User: The target is a reductase from Lactobacillaceae, possibly just one domain of it: MLFKYKDDYQKIVYDLLSLVPNMDKMDRITDEIDWYQDDDSRNFYLWKDQNDNWSGLLGVEDKEQNLLIRRLILVPEMFTLPNCFKMLDELEKIDLGKKIVGSLETAKVCEEWEQAQNE

The starting binder is a nanobody: QVQLQESGGGLVQAGGSLRLSCAASRSIDSINSMNWYRQPPGMQRELVATITIYGDTIYADSVKGRFTISRDRARNTVYLQMNSLKPEDTGVYYCNALEYDLRRGRIDLYWGQGTQVTVSS

Here is the predicted structure of the unmutated complex.
């Protein structure tokens, strides 16, 4: 289930961003959190798994016609294609009417998700 | 970039066993999850089994107790041991890998071409 970022979640977001390669430096993680907070079009969503654990993070930028997925992070034990799809399915329910598109980093998962919906 | 090649499919009678192999073209040590999917005739692909980078395993309810996913890091290969096969297990079985590419900061997704499993009654 997706939860929109609140300041109470900052430590959770910090820990999830630290899973990204080359993001384990404090300055880079703090800079990214600040960058999302500087513009209302950029939002983090946190994902709870079926065991009620914080296991995932979406970084989303709201464009005119698209939702751009800038970050898709899952803890290693949950990093499976079905769980990626669950996160994207839940995001789609939140913002009906905009097309979900991948960034360079997330494009392969987003393309596969789009294909699975047409099958 | 990794290429995945499945093998070990075939025709088997109900109650029989097969062992599928998925050979990777490079080391699988950095791959976050290796998966087996199947596509029954006229249906969507469904997850069968997952092995995570830490070696934890996850199974679909329909195969629990009958199927075992394992891996051999030295051979860059993931296996699916399928026992007590049923006609409902018929389909094309696909190997799949999901990886954070550390150099590019990207999520990479790889699929094999599939191997047919047919279970006759």
């Amino acid at each position: 289930m997706l939860f929109k970022y609140k300041d109470d979640y900052q430590k959770i977001v910090y820990d999830l961003l630290s899973l990204v390669p080359n993001m384990d430096k404090m300055d880079r993680i703090t800079d990214e959190i600040d960058w999302y907070q500087d513009d209302d079009s950029r939002n983090f969503y946190l994902w709870k798994d079926q065991n009620d654990n914080w296991s995932g993070l979406l970084g989303v930028e709201d464009k005119e016609q698209n939702l751009l997925i800038r970050r898709l992070i899952l803890v290693p034990e949950m990093f499976t294609l079905p769980n990626c799809f669950k996160m994207l399915d839940e995001l789609e329910k939140i913002d009906l009417g905009k097309k979900i598109v991948g960034s360079l980093e997330t494009a392969k998962v987003c393309e596969e998700w789009e294909q699975a919906q047409n099958e | 970039q990794v290429q995945l090649q499945e093998s070990g499919g075939g025709l088997v009678q109900a109650g029989g066993s097969l062992r599928l192999s998925c050979a990777a073209s490079r080391s699988i040590d950095s791959i976050n999850s290796m998966n087996w999917y199947r596509q029954p005739p006229g249906m969507q692909r469904e997850l069968v089994a997952t092995i995570t980078i830490y070696g934890d395993t996850i199974y679909a309810d329909s195969v629990k107790g009958r199927f075992t996913i394992s891996r051999d890091r030295a051979r860059n290969t993931v296996y699916l041991q399928m026992n007590s096969l049923k006609p409902e297990d018929t389909g094309v079985y696909y190997c799949n890998a999901l990886e954070y590419d550390l150099r590019r900061g990207r999520i990479d997704l790889y699929w094999g071409q599939g191997t047919q499993v047919t279970v006759s009654s």

Where do they meet?

Model: Numbering sequentially along each chain, the site centres on target Phe79, Thr80, Leu81 and Pro82, together with Pro21, Leu72, Val109 and the acidic Glu105 and Glu112. The binder covers it with CDR3, helped by the other loops and the framework. All structures and binding effects described here are computed predictions, not measurements. Each mutant is built on the best design so far, the incumbent, and compared with it.

User: Binder Asn32 rests against target Phe79, and binder Tyr100 against target Pro21 and Phe79. Is binding better after Asn32Ile with Tyr100Leu, or not?

Model: It's predicted to be worse, so the starting design stays. The mutant has no reliable placement. Losing the aromatic ring may matter, but the two mutations can't be separated.

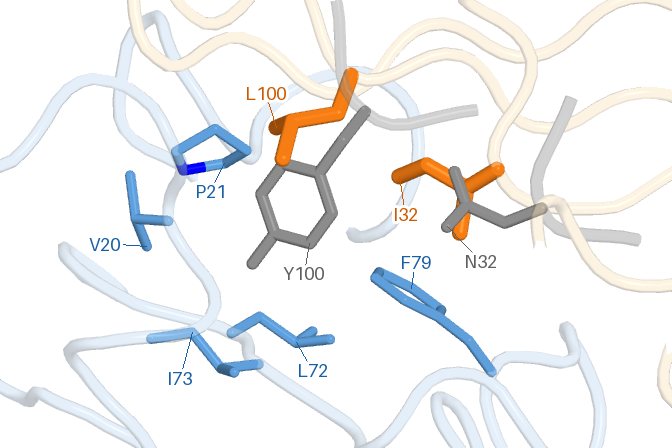
Asn32Ile and Tyr100Leu near target Pro21 and Phe79, with old side chains gray, new ones orange and target residues blue. The close-ups each come from a single predicted structure, whose polar contacts are dashed; the text goes by what most predictions agree on, which may be fewer bonds.

User: Gly105 in CDR3 only grazes the target's Glu105. Does Gly105Glu enhance binding?

Model: Yes, it enhances predicted binding and joins the incumbent. The new glutamate hydrogen-bonds to target Asn22, and binder Tyr100 gains contact with target Glu105, though binder Trp111 loses its hydrogen bond to target Glu112. Reaching a polar partner that glycine cannot probably helps.

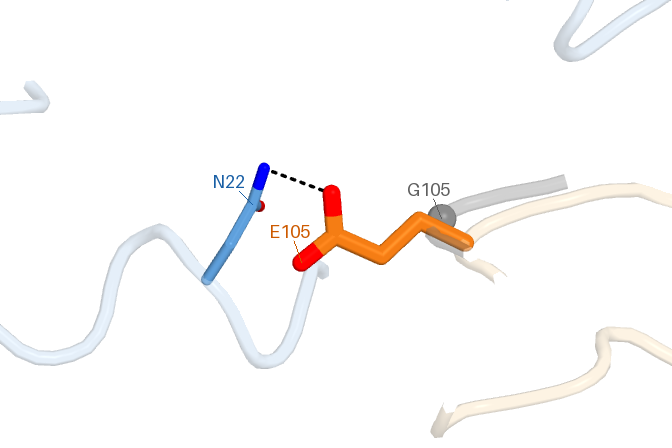
Gly105Glu beside target Asn22.

User: Asn35 in CDR1 has no consistent target contact, while Leu109 in CDR3 lies against target Leu81 and Glu112. Assume Asn35Val and Leu109Lys are introduced. Is binding predicted to drop?

Model: Yes, sharply, and no dependable binding arrangement emerges. A charge beside target Leu81 may be costly, though the valine could also contribute.

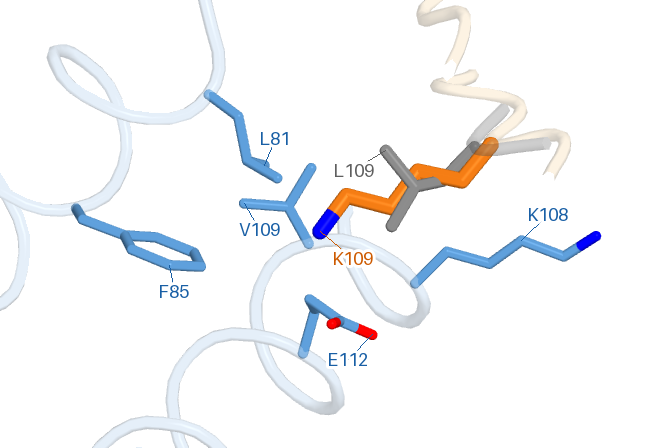
Leu109Lys overlaid on the incumbent's pose, near target Leu81, Lys108 and Glu112.

User: Leu98 in CDR3 touches target Phe79 and Thr80. Is binding enhanced by Leu98Trp?

Model: No, predicted binding is greatly diminished. The binder's position becomes uncertain, perhaps because tryptophan is too large for a space that fits leucine.

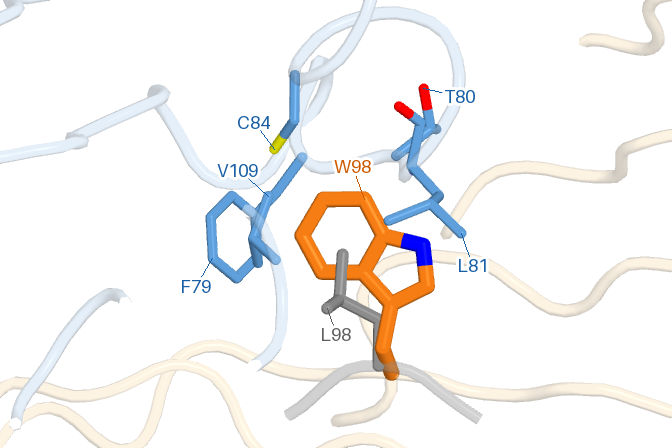
Leu98Trp near target Phe79, Thr80 and Leu81.

User: Leu102 in CDR3 sits on target Pro21. Is Leu102Asn predicted to strengthen or weaken binding?

Model: It's predicted to strengthen it, and the mutation is kept. Asparagine still touches Pro21, while binder Tyr100 reaches target Val20 and binder Glu105 forms a salt bridge with target Arg28. A polar residue here may let the loop settle more favorably.

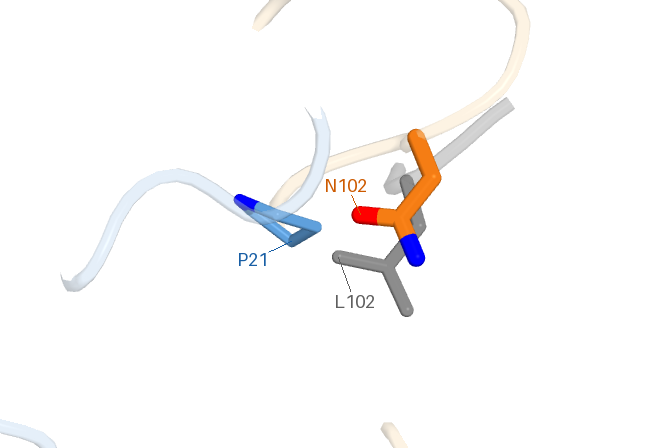
Leu102Asn beside target Pro21.

User: Binder Leu109 now contacts target Leu81, Lys108 and Glu112. Is binding better after Leu109Asp, or not?

Model: It's far worse in the prediction, with no trustworthy pose. Aspartate probably gives up nonpolar packing while bringing a negative charge near target Glu112.

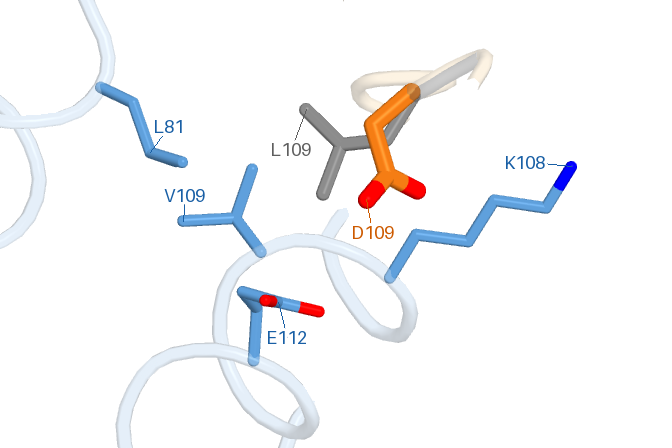
Leu109Asp overlaid on the incumbent's pose, near target Leu81, Lys108 and Glu112.

User: Arg106 in CDR3 leans on target Glu105. Does Arg106Tyr enhance binding?

Model: No, it reduces predicted binding. Tyrosine touches target Leu104 and Glu105, but the binder shifts: its Tyr100 leaves target Val20 and Glu105, and its Asn102 leaves target Pro21. A flexible, positive side chain may suit this acidic neighbor better than a rigid ring.

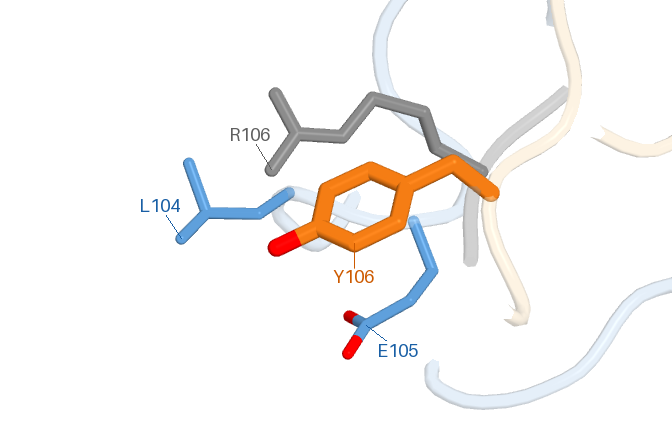
Arg106Tyr near target Leu104 and Glu105.

User: Ser33 in CDR1 hydrogen-bonds to the backbone of target Phe79 and touches target Thr80. With Ser33Leu, is binding predicted to drop?

Model: Yes, steeply, and the mutant can't be placed with confidence. Leucine's side chain cannot make that hydrogen bond and probably crowds the site.

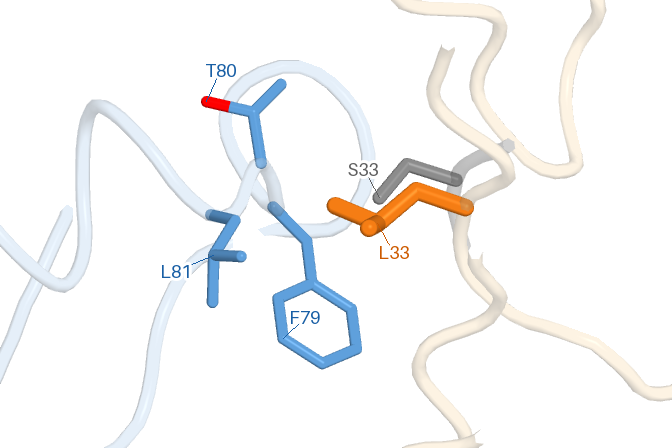
Ser33Leu near target Phe79, Thr80 and Leu81.

User: Take binder Leu109 again, against target Leu81, Lys108 and Glu112. Is binding enhanced by Leu109Tyr?

Model: No, it's predicted to be much diminished, with no settled pose. Since an uncharged ring also fares badly, size and shape probably matter here as well as charge.

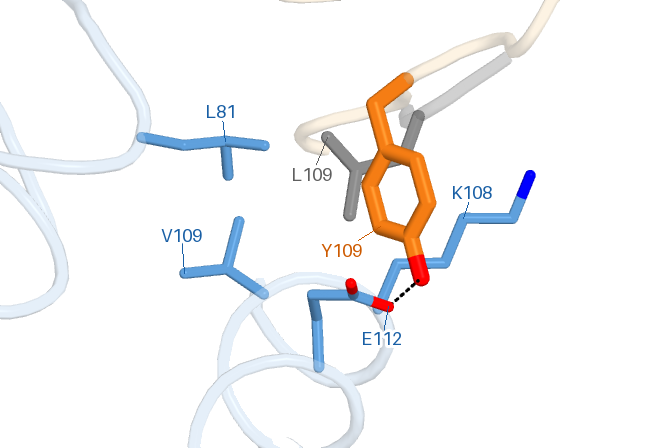
Leu109Tyr near target Leu81, Lys108 and Glu112.

User: Binder Arg106 touches target Glu105, and binder Leu109 touches target Leu81, Lys108 and Glu112. Is Arg106Phe with Leu109Lys predicted to strengthen or weaken binding?

Model: It's predicted to weaken it greatly, leaving the complex ill-defined. Neither mutation is isolated, but the result fits the losses from single replacements at both positions.

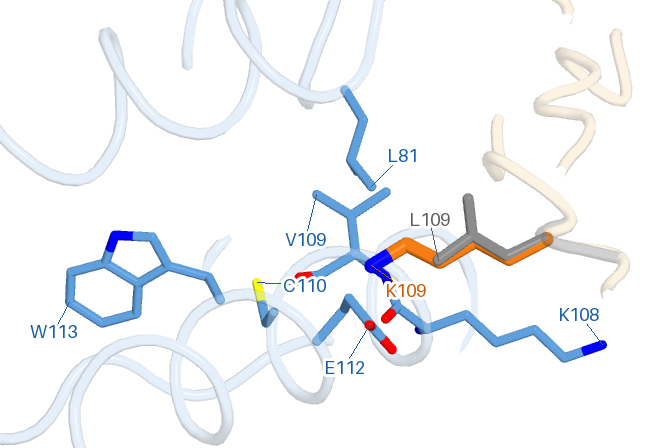
Leu109Lys overlaid on the incumbent's pose, near target Leu81, Val109 and Glu112.

User: In CDR2, Thr52 just brushes target Glu77 and Thr80, and Ile58 makes no lasting contact. Is binding better after Thr52Ser with Ile58Glu, or not?

Model: Far better, the prediction says, and both mutations enter the incumbent. Ser52 remains a glancing contact, while Glu58 lies against target Pro82 and forms a salt bridge with target Lys86. Binder Tyr37 gains a hydrogen bond to target Glu112, and binder Thr50 and Leu98 reach target Pro82 and Leu81 respectively. Binder Gln44 and Tyr54 let go of target Glu119 and Pro76. The new charge pair is a plausible cause, but the serine may share the credit.

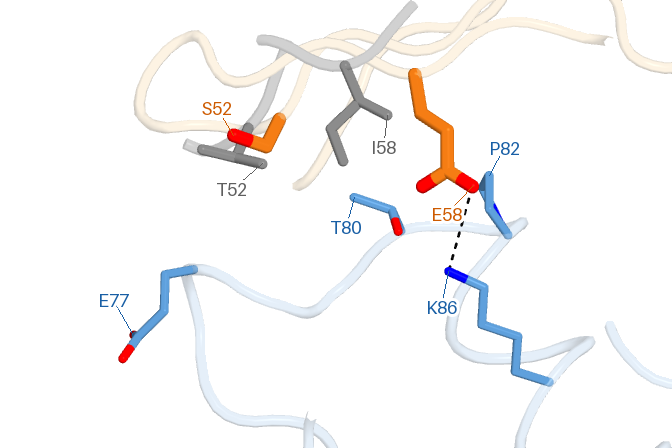
Thr52Ser and Ile58Glu near target Glu77, Thr80, Pro82 and Lys86.

User: Binder Asn32 still rests on target Phe79. Does Asn32Tyr enhance binding?

Model: No, it reduces computed binding. Tyrosine touches the same phenylalanine, so the contacts don't explain the loss.

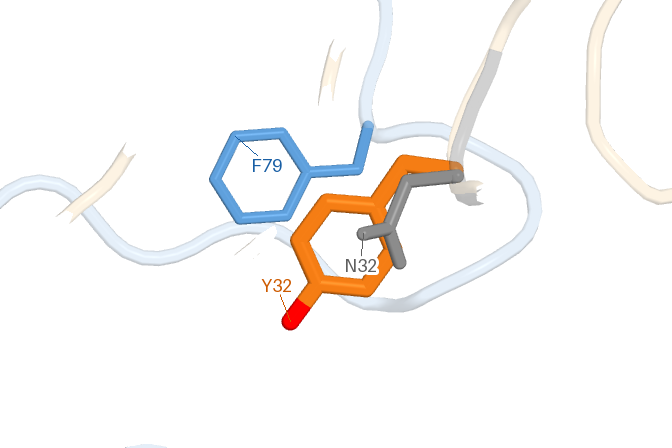
Asn32Tyr beside target Phe79.

User: Binder Ser33 bonds to target Phe79's backbone and touches Thr80, while binder Ser52 skims target Glu77 and Thr80. Assume Ser33Gly and Ser52Thr are introduced. Is binding predicted to drop?

Model: Yes, by a lot. Glycine loses the hydrogen bond and hardly reaches either partner, while the restored threonine meets target Glu77. Binder Gln44 and Tyr54 regain their earlier contacts, but binder Tyr37 loses target Leu81 and its bond to Glu112, and binder Thr50 leaves target Pro82. Binder Arg104 also nears the like-charged target Lys108. The missing Ser33 hydroxyl is a likely factor, though either mutation could contribute.

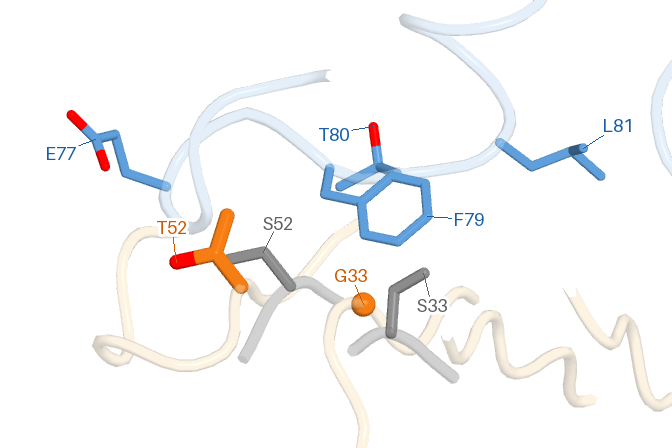
Ser33Gly and Ser52Thr near target Glu77, Phe79 and Thr80.

User: Binder Asn102 touches target Pro21. Is binding enhanced by Asn102Lys?

Model: No, predicted binding is essentially unaltered, so asparagine stays. Lysine keeps the Pro21 contact, although binder Tyr37 loses its hydrogen bond to target Glu112. The position seems to accept quite different polar side chains.

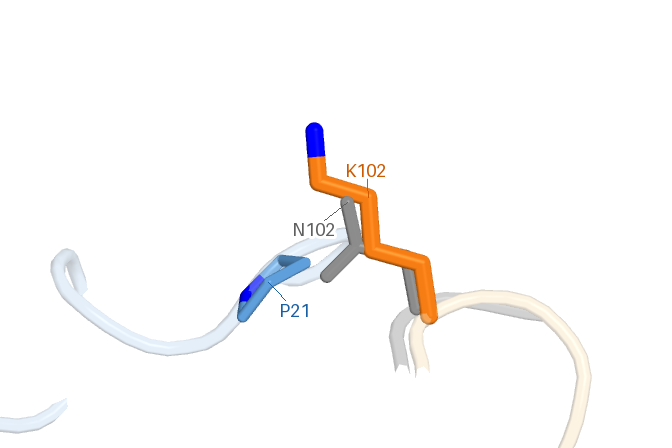
Asn102Lys beside target Pro21.

User: Ile107 in CDR3 nestles among target Leu72, Phe79 and Val109, and shares a backbone hydrogen bond with target Glu105. Is Ile107Ser predicted to strengthen or weaken binding?

Model: It's predicted to weaken it. The backbone bond survives but the side-chain packing disappears, suggesting that this hydrophobic patch needs filling.

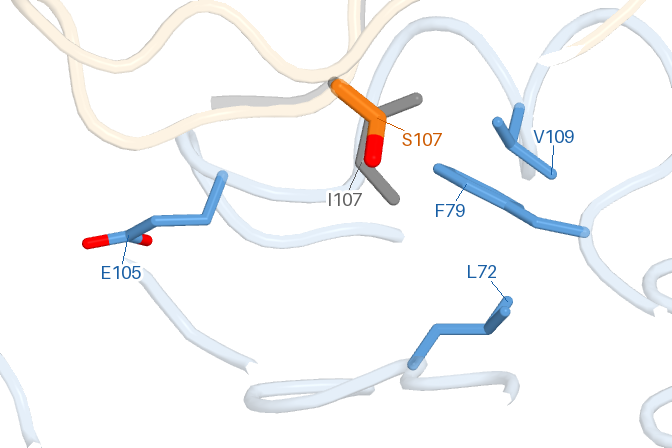
Ile107Ser near target Leu72, Phe79, Glu105 and Val109.

User: Tyr54 in CDR2 now lies against target Glu77. Is binding better after Tyr54Arg, or not?

Model: Not better; it's predicted to be about the same, and tyrosine stays. Arginine touches Glu77 without forming a salt bridge, which may be why the opposite charge brings no benefit.

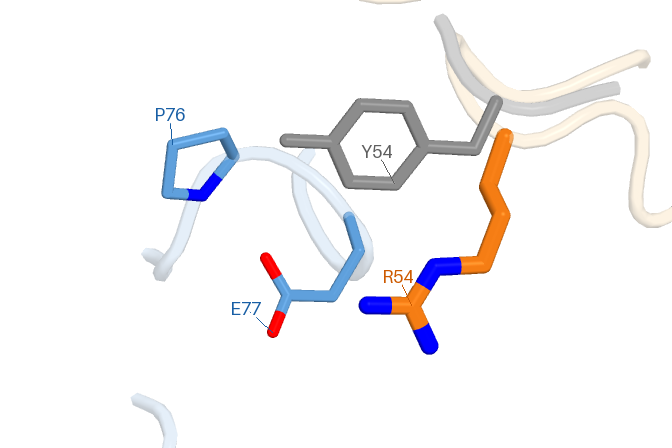
Tyr54Arg near target Pro76 and Glu77.

User: Binder Ser33 has its hydrogen bond to target Phe79's backbone and its contact with Thr80. Does Ser33His enhance binding?

Model: No, it greatly reduces predicted binding. Histidine keeps both interactions and adds target Glu77. However, binder Tyr37 loses its bond to target Glu112, and binder Leu47 and Thr50 lose target Pro82 and Thr80 respectively. The larger ring probably disturbs the surrounding fit, so the hydrogen bond alone seems insufficient.

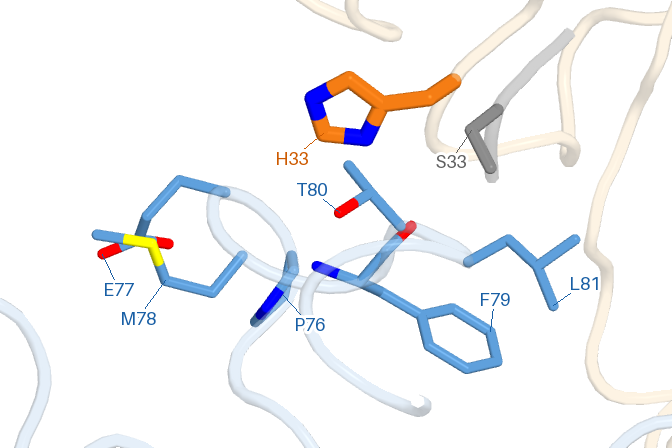
Ser33His near target Glu77, Phe79 and Thr80.

User: Which design is best overall?

Model: The incumbent carrying Thr52Ser, Ile58Glu, Leu102Asn and Gly105Glu is predicted to bind far better than the start, with a confidently modelled interface. Its sequence is: QVQLQESGGGLVQAGGSLRLSCAASRSIDSINSMNWYRQPPGMQRELVATISIYGDTEYADSVKGRFTISRDRARNTVYLQMNSLKPEDTGVYYCNALEYDNRRERIDLYWGQGTQVTVSS

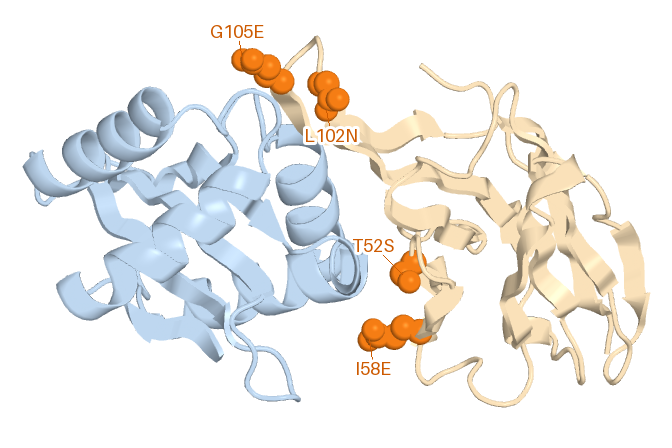
The final complex, with the target pale blue, the binder pale orange and side chains that differ from the start as orange spheres.

User: What does this target want from a binder?

Model: The predictions favor medium-sized aliphatic side chains over the target's Leu72, Phe79, Leu81 and Val109, supplied by binder Leu98, Ile107 and Leu109. They also favor a small hydrogen-bonding residue, binder Ser33, against the backbone of target Phe79. Nearby, binder Asn32 and Arg106 each do better than tyrosine.

Around that core, they favor polar residues on the binder: Glu58 facing target Lys86, together with Ser52; asparagine or lysine at 102; and glutamate at 105, although its links to target Asn22 and Arg28 are absent from the final model. Binder position 54 accepts tyrosine or arginine.

They argue against added bulk at binder positions 33 and 98, a charge or an aromatic ring at 109, and a small polar residue at 107.